User: The target is a HEPN domain-containing protein: MPDHAAEGARWFRQAERDLEDASFNKQGQRYNVACFLSQQAAEKAIKAFLYRRGAEDVWGISLIDLCEDAKLFEMFFDTIKAEARQLDKYYDITRYPTFLPGGIPAEAFDDVDAERAIELAGIVIEFVGPRVA
The starting antibody Fv, numbered sequentially along each chain: VH: EVQLQESGPSLVKPSQTLSLTCSVTGDTRFANPVSWIRKFPGNKLEYMGYINVVSKTYYHPSLKSRISITRDTSKNQYYLQLNSVTTEDTATYYCASEYELVWGAGTTVTVSS VL: DIVLTQSPATLSVTPGDSVSLSCRASQSIYNALHWYQQKSHESPRLLIKYASELASGIPSRFSGSGSGTDFTLSINSVETEDFGMYFCQQVYLRIRTFGGGTKLEIK

A model of the two together, with the target as the first chain:
Amino acid sequence: MPDHAAEGARWFRQAERDLEDASFNKQGQRYNVACFLSQQAAEKAIKAFLYRRGAEDVWGISLIDLCEDAKLFEMFFDTIKAEARQLDKYYDITRYPTFLPGGIPAEAFDDVDAERAIELAGIVIEFVGPRVA
Amino acid sequence: EVQLQESGPSLVKPSQTLSLTCSVTGDTRFANPVSWIRKFPGNKLEYMGYINVVSKTYYHPSLKSRISITRDTSKNQYYLQLNSVTTEDTATYYCASEYELVWGAGTTVTVSS
Amino acid sequence: DIVLTQSPATLSVTPGDSVSLSCRASQSIYNALHWYQQKSHESPRLLIKYASELASGIPSRFSGSGSGTDFTLSINSVETEDFGMYFCQQVYLRIRTFGGGTKLEIK
Repeated sequence: MPDHAAEGARWFRQAERDLEDASFNKQGQRYNVACFLSQQAAEKAIKAFLYRRGAEDVWGISLIDLCEDAKLFEMFFDTIKAEARQLDKYYDITRYPTFLPGGIPAEAFDDVDAERAIELAGIVIEFVGPRVA
Repeated sequence: EVQLQESGPSLVKPSQTLSLTCSVTGDTRFANPVSWIRKFPGNKLEYMGYINVVSKTYYHPSLKSRISITRDTSKNQYYLQLNSVTTEDTATYYCASEYELVWGAGTTVTVSS
Repeated sequence: DIVLTQSPATLSVTPGDSVSLSCRASQSIYNALHWYQQKSHESPRLLIKYASELASGIPSRFSGSGSGTDFTLSINSVETEDFGMYFCQQVYLRIRTFGGGTKLEIK
């Protein structure tokens, strides 16, 4: 028995935890992980909104596409799309050497990258929070 | 259930700094955005600013030169500092959660010589 | 700054009456408007979020409508506990603004 409010809240709780874990990993100098989890936090936050509004089986990973889907319910998502899309690149390049000319993701990111990624994810979560609470 | 409570002095002299604390209980979140709002005599409400989940702050332009909002996540407390107060800063001060849109009980501060 | 103009400033009614309170924004804010109630010696209480969504625990006699620049809070069959101040708040900009309030009082 799906409860849209409960499903939205469940996804949002995980988004909040992913952001907390991003901050923890930045503090531990795990910058690629912090960037990845920031992307994950934002992705789950937008999905939380979509599930709260009755969407089913939300599969997208692109924050741009998820924001466009969310605009069908709340046009105001257009105001955070520019911030959200800056996280899209962190889905792959933070985890797979394939996307680097050399070296490994664990060594390719720094504190500035992680701080910005966390800030962007925070903007997305802050926008969604009152809409799913 | 999230609950907020303001605390601090009820009387502050002109030119001094007003310092208030917002204590948050019942919140299991890592960080909740918290805003500060004041109500002047005559029932006018002014949104002073807020601090977001990653400690970035946004302030009302008229207060930007003298306001500071900070937090201590280990204590789940948020702080308002307003420098160089005048009698025009006499108001009831509230903190509020951004997610739940719940307000504290408020604390009345009088600025008087 | 977005200015919110609430009218009337005071509304005197008898319990059981139905009333409408107005909030007008100086520019379009889409649905980004909240309604609060504040009774004497209490903190503000959220009634309506995003123009029309009833907040948790608020009686169904409260409803909100409007978008863009014109917003209405409606109370069907006012009860004695409803008397107090009502404020609208825009949440379109990061720095929110409030309307001047409408006082709902007993006739």

Model: All structures and binding effects here are computed, not measured.

User: What happens with Y to K at position 99 of VH?

Model: In CDR-H3, Y99 rests against the target's helical residues F12, E126, G129 and P130. The modelled interface deteriorates sharply with lysine, and no reliable pose emerges. A flexible, charged chain probably cannot replace a flat ring on this largely nonpolar patch.

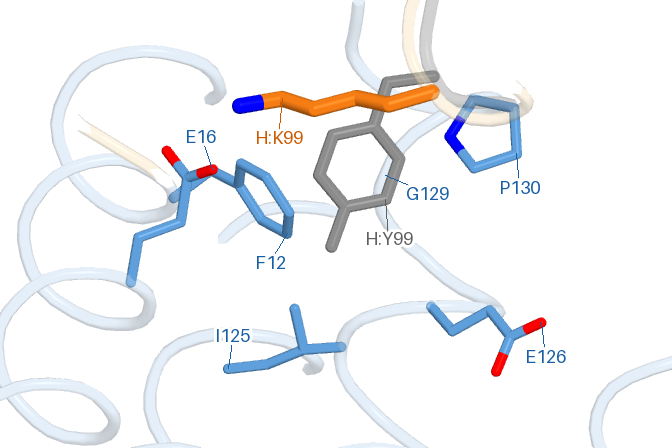
VH Y to K at position 99, overlaid on the reference pose near target F12, E126 and P130, with the old side chain gray, the new orange and the target blue. The close-ups each come from a single predicted structure, whose polar contacts are dashed; the discussion ignores those that don't recur across predictions.

User: And Y to W at the same position?

Model: This swaps the ring lying on target F12 and P130 for a larger one. The modelled interface deteriorates, though less than with lysine, and the pose is uncertain. Aromatic character may help, but the site seems to prefer tyrosine's size and shape.

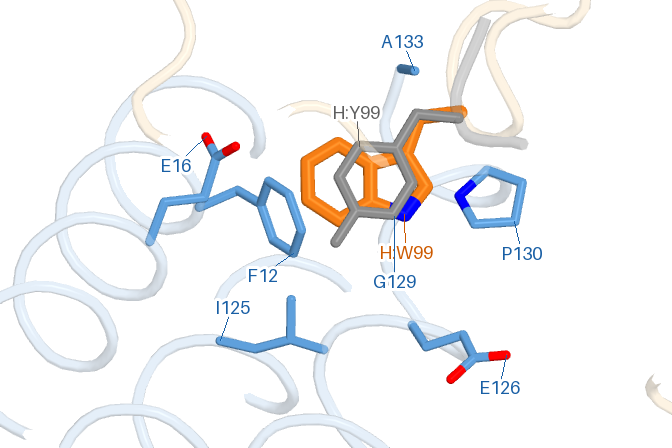
VH Y to W at position 99, beside target F12, E126, G129 and P130.

User: What about K to D at position 49 of VL?

Model: This framework lysine hydrogen-bonds to the backbone of target P130 and A133. The edit brings a large deterioration of the modelled interface, with no dependable pose. Aspartate is shorter and cannot donate those bonds, and backbone oxygens likely disfavor its negative charge.

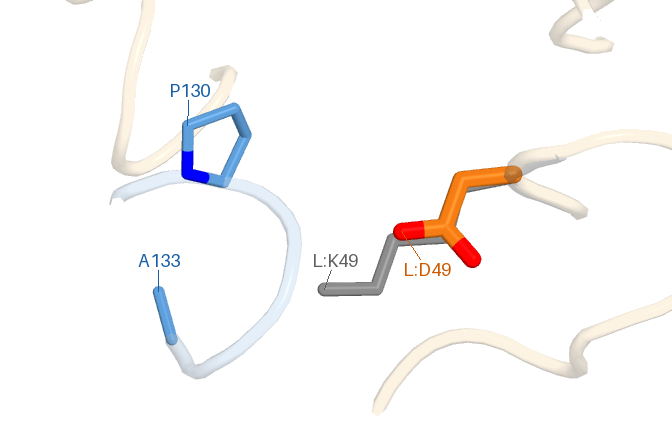
VL K to D at position 49, overlaid on the reference pose by target P130 and A133.

User: Suppose VH has Y to S at position 99, and VL has Y to E at position 30 and R to K at position 94?

Model: VH Y99 covers the target's F12 patch, VL Y30 in CDR-L1 touches M75, and VL R94 in CDR-L3 grazes E83 and I123. The modelled interface deteriorates greatly, leaving the pose unresolved. Losing Y99 is a plausible cause given the earlier variants, but the other edits may contribute.

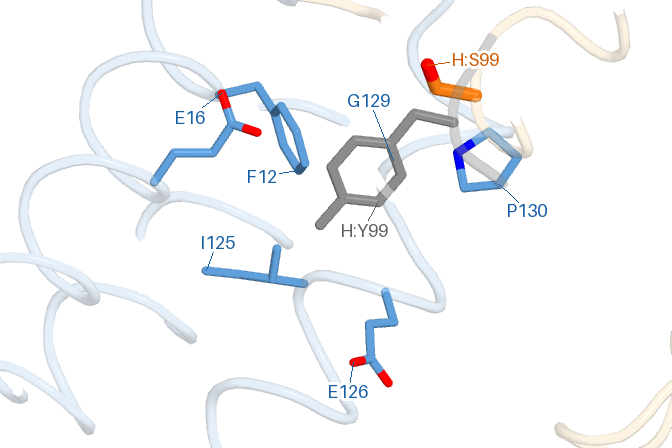
VH Y to S at position 99, near target F12, E126 and P130.

User: How about R to P at position 29 and N to D at position 52 in VH, with Y to D at position 92 in VL?

Model: VH R29 in CDR-H1 forms a salt bridge with target E16, VH N52 in CDR-H2 brushes E126, and VL Y92 leans on F76. Together the edits make the modelled interface deteriorate severely, and no pose is trustworthy. Removing a positive charge and adding negative ones may suit this glutamate-rich surface poorly.

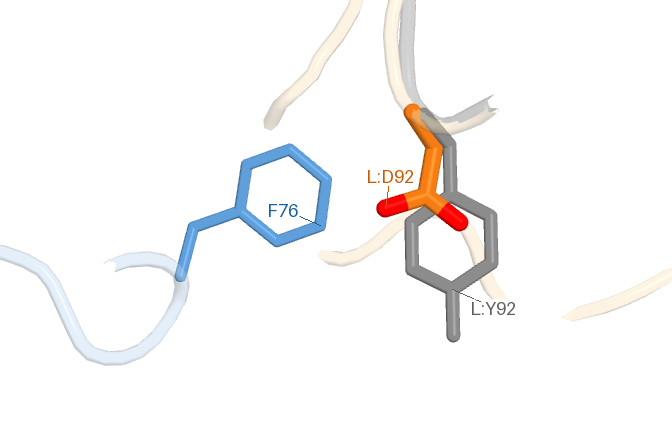
VL Y to D at position 92, overlaid on the reference pose beside target F76.

User: What do Y to R at position 50 and V to A at position 91 do in VL?

Model: Y50 in CDR-L2 lies against target R131 and hydrogen-bonds to it, while V91 in CDR-L3 only skims F76. The modelled interface improves greatly, and this variant becomes the reference.

R50 still touches R131, despite their like charges, and A91 has no steady target contact. Elsewhere, VH F30 moves from target E20 to A9, F12 and A133, while VH V54 loses I118 and VL K49 loses its bond to P130. The more hydrophobic setting for F30 may explain the gain, though neither edit is isolated.

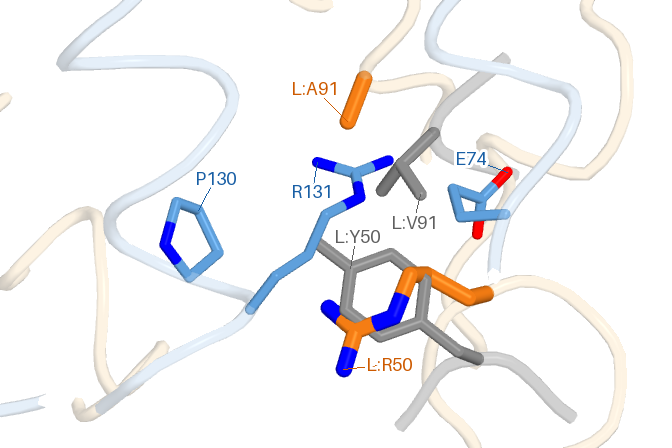
VL Y to R at position 50 and V to A at position 91, with target E74, P130 and R131.

User: What if VH takes A to R at position 31 and Y to K at position 58?

Model: A31 in CDR-H1 makes a backbone hydrogen bond to target E16, and Y58 in CDR-H2 just reaches E119. Relative to the new reference, the modelled interface deteriorates sharply, without a credible pose. The contacts do not explain why, but placing positive charges near glutamates is apparently not enough.

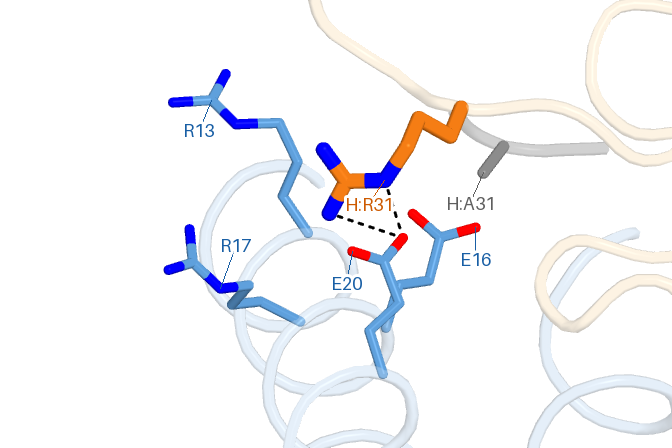
VH A to R at position 31, near target R13, E16, R17 and E20.

User: And R to D at position 29 of VH, with Y to W at position 92 of VL?

Model: VH R29 now only grazes target A9, R13 and E16, while VL Y92 rests on T79. Here the modelled interface deteriorates heavily and the pose is undetermined. Aspartate might repel E16, or tryptophan might crowd T79.

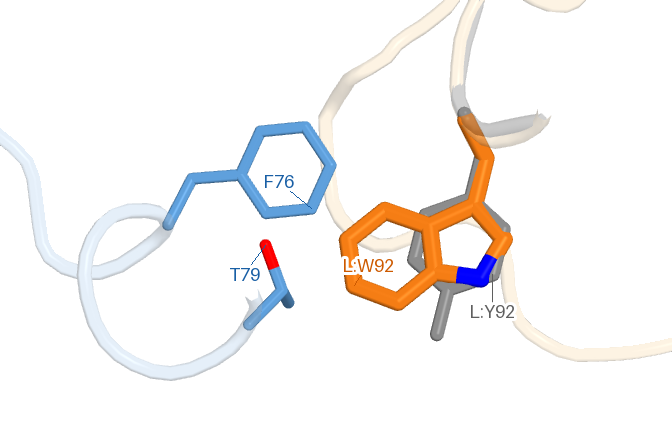
VL Y to W at position 92, overlaid on the reference pose near target F76 and T79.

User: What about F to V at position 30 and E to V at position 100 in VH, plus Y to V at position 30 in VL?

Model: VH F30 nestles against target A9, F12, R13 and A133, VH E100 in CDR-H3 touches A133, and VL Y30 covers F76 and T79. A large deterioration of the modelled interface follows, with no reliable pose. Valine is probably too short to replace the rings, although the effects cannot be separated.

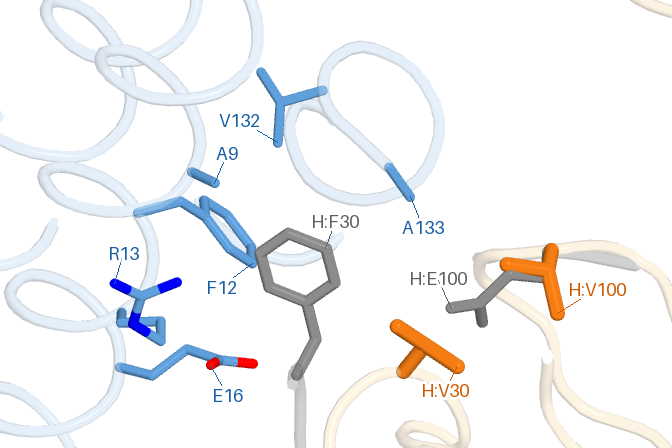
VH F to V at position 30 and E to V at position 100, overlaid on the reference pose near target A9, F12 and A133.

User: How does a variant fare with E to H at position 98 and E to T at position 100 in VH, and R to Y at position 50 in VL?

Model: VH E98 skims target P130, VH E100 contacts A133, and VL R50 sits against R131. The modelled interface improves, making this the reference.

The restored VL Y50 lies on P130 and R131 and hydrogen-bonds to R131. VH H98 has no steady contact, and T100 only brushes A133. VL R94 gains a salt bridge with target E126, while VH A31 loses its bond to E16. Relieving the arginine repulsion and removing acidic side chains could both help. Since Y50 is back, the earlier gain probably owed more to VL A91.

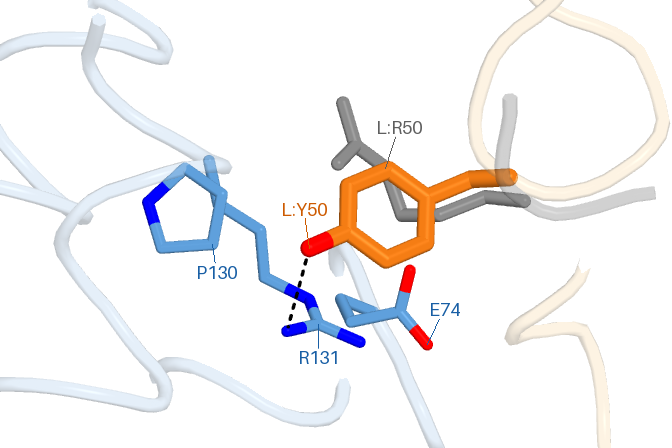
VL R to Y at position 50, beside target E74, P130 and R131.

User: What happens with F to Y at position 30 and T to I at position 100 in VH, and N to T at position 31 in VL?

Model: VH F30 sits among target A9, F12, V132 and A133, and VH T100 grazes A133. VL N31 hydrogen-bonds to the target's loop residue E74 and touches F76. The modelled interface deteriorates greatly.

VH Y30 now rests on R13 instead, I100 still just reaches A133, and VL T31 makes no lasting contact. The added hydroxyl may fit the nonpolar site badly, and threonine may be too short to reach E74.

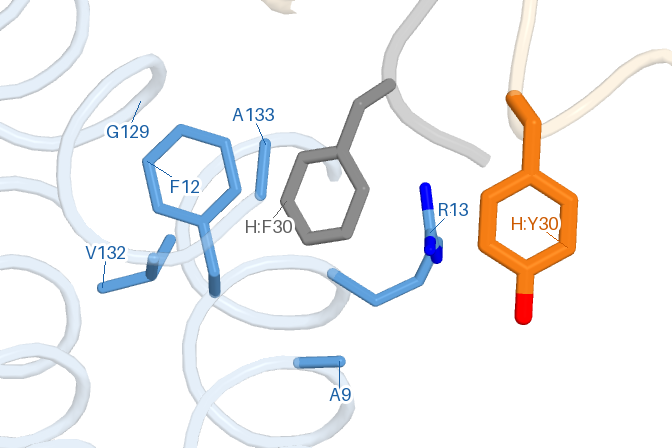
VH F to Y at position 30, near target A9, F12, R13, V132 and A133.

User: And F to R at position 30 of VH alone?

Model: This replaces the ring held by target A9, F12, V132 and A133. On its own, the edit makes the modelled interface deteriorate sharply. Arginine keeps only faint contact with A9 and A133. Taken with the valine and tyrosine variants, this suggests the site needs a large, fully nonpolar side chain.

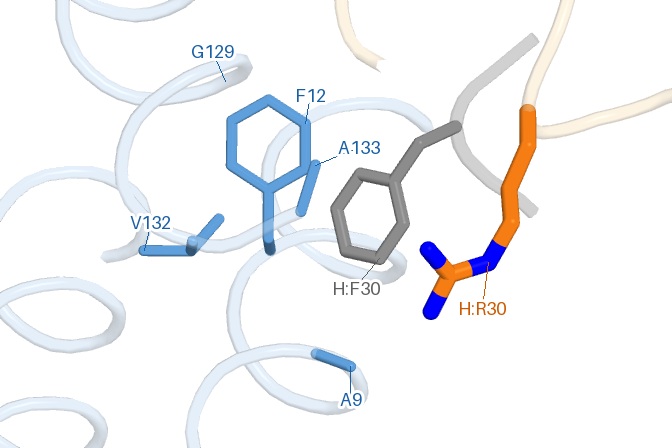
VH F to R at position 30, near target A9, F12, V132 and A133.

User: What about Y to I at position 50 of VH, with N to D at position 31 and K to H at position 49 of VL?

Model: VH Y50 in CDR-H2 touches and hydrogen-bonds to target E126, VL N31 engages E74 and F76, and VL K49 now only brushes P130 and A133. The modelled interface deteriorates severely, with no settled pose. Isoleucine cannot donate a bond to E126, and aspartate would likely repel E74, so either could contribute.

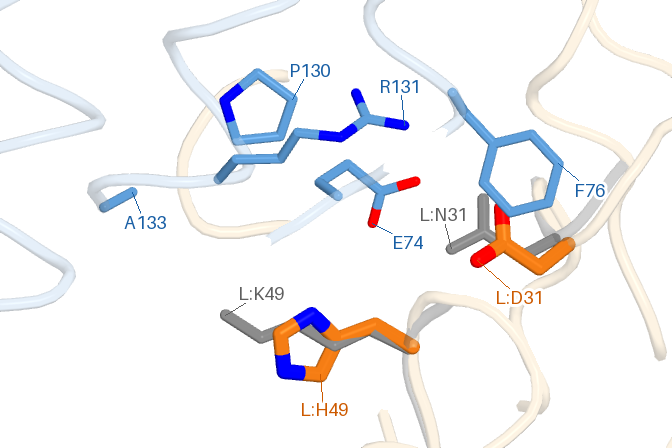
VL N to D at position 31 and K to H at position 49, overlaid on the reference pose near target E74, F76, P130 and A133.

User: What does P to V at position 33 of VH do?

Model: P33 in CDR-H1 has no steady contact with the target. With valine the modelled interface improves, and the variant becomes the reference. V33 makes no stable contact either, but VH N32 gains a hydrogen bond to target E16, and VH V53 settles against that same glutamate. Removing proline's backbone constraint may let the loops sit better.

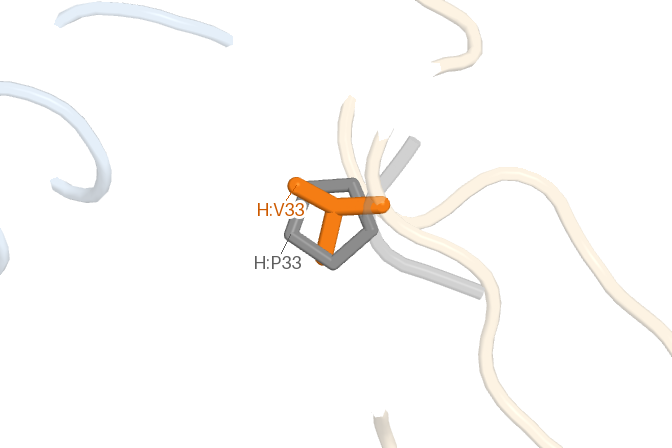
VH P to V at position 33, with no target residue close enough to be drawn.

User: Which design is best overall?

Model: That last variant, whose modelled interface improves greatly over the start and is confidently predicted. In VH it carries P to V at position 33, E to H at position 98 and E to T at position 100. In VL it carries V to A at position 91.

Its sequence: VH: EVQLQESGPSLVKPSQTLSLTCSVTGDTRFANVVSWIRKFPGNKLEYMGYINVVSKTYYHPSLKSRISITRDTSKNQYYLQLNSVTTEDTATYYCASHYTLVWGAGTTVTVSS VL: DIVLTQSPATLSVTPGDSVSLSCRASQSIYNALHWYQQKSHESPRLLIKYASELASGIPSRFSGSGSGTDFTLSINSVETEDFGMYFCQQAYLRIRTFGGGTKLEIK

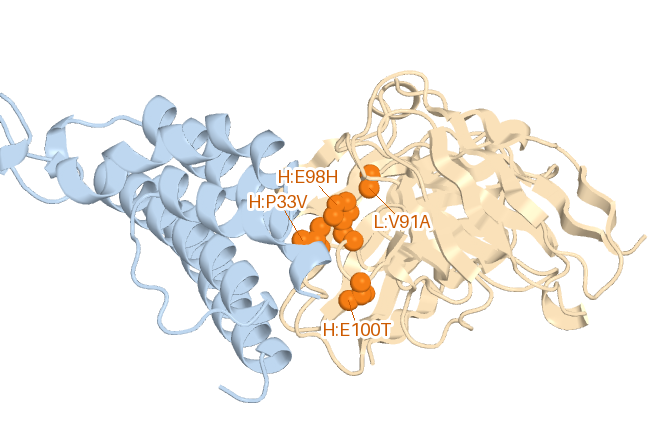
The final complex, with the target pale blue, the binder pale orange and side chains that differ from the start as orange spheres.

User: What does this target want from a binder?

Model: The predictions favor aromatic anchors around target F12: phenylalanine at VH 30, against A9, V132 and A133, and tyrosine at VH 99, against G129 and P130. Single edits support these most directly. The model also places VL Y30 on target F76 and T79, and VL Y50 on P130 and R131.

Around them, the target's glutamates take hydrogen-bond donors or positive partners: VH Y50, VH N52 and VL R94 for E126, VH N32 for E16, VH K56 for E115, and VL N31 for E74. VH V53 and V54 add compact packing along the helix from E16 to S23.

The predictions disfavor resizing or charging the anchors, and introducing acidic residues at the interface, most clearly at VL 49. They favor small nonpolar residues just outside the contact surface, as at VH 33 and possibly VL 91, which may help the contacting loops settle into place.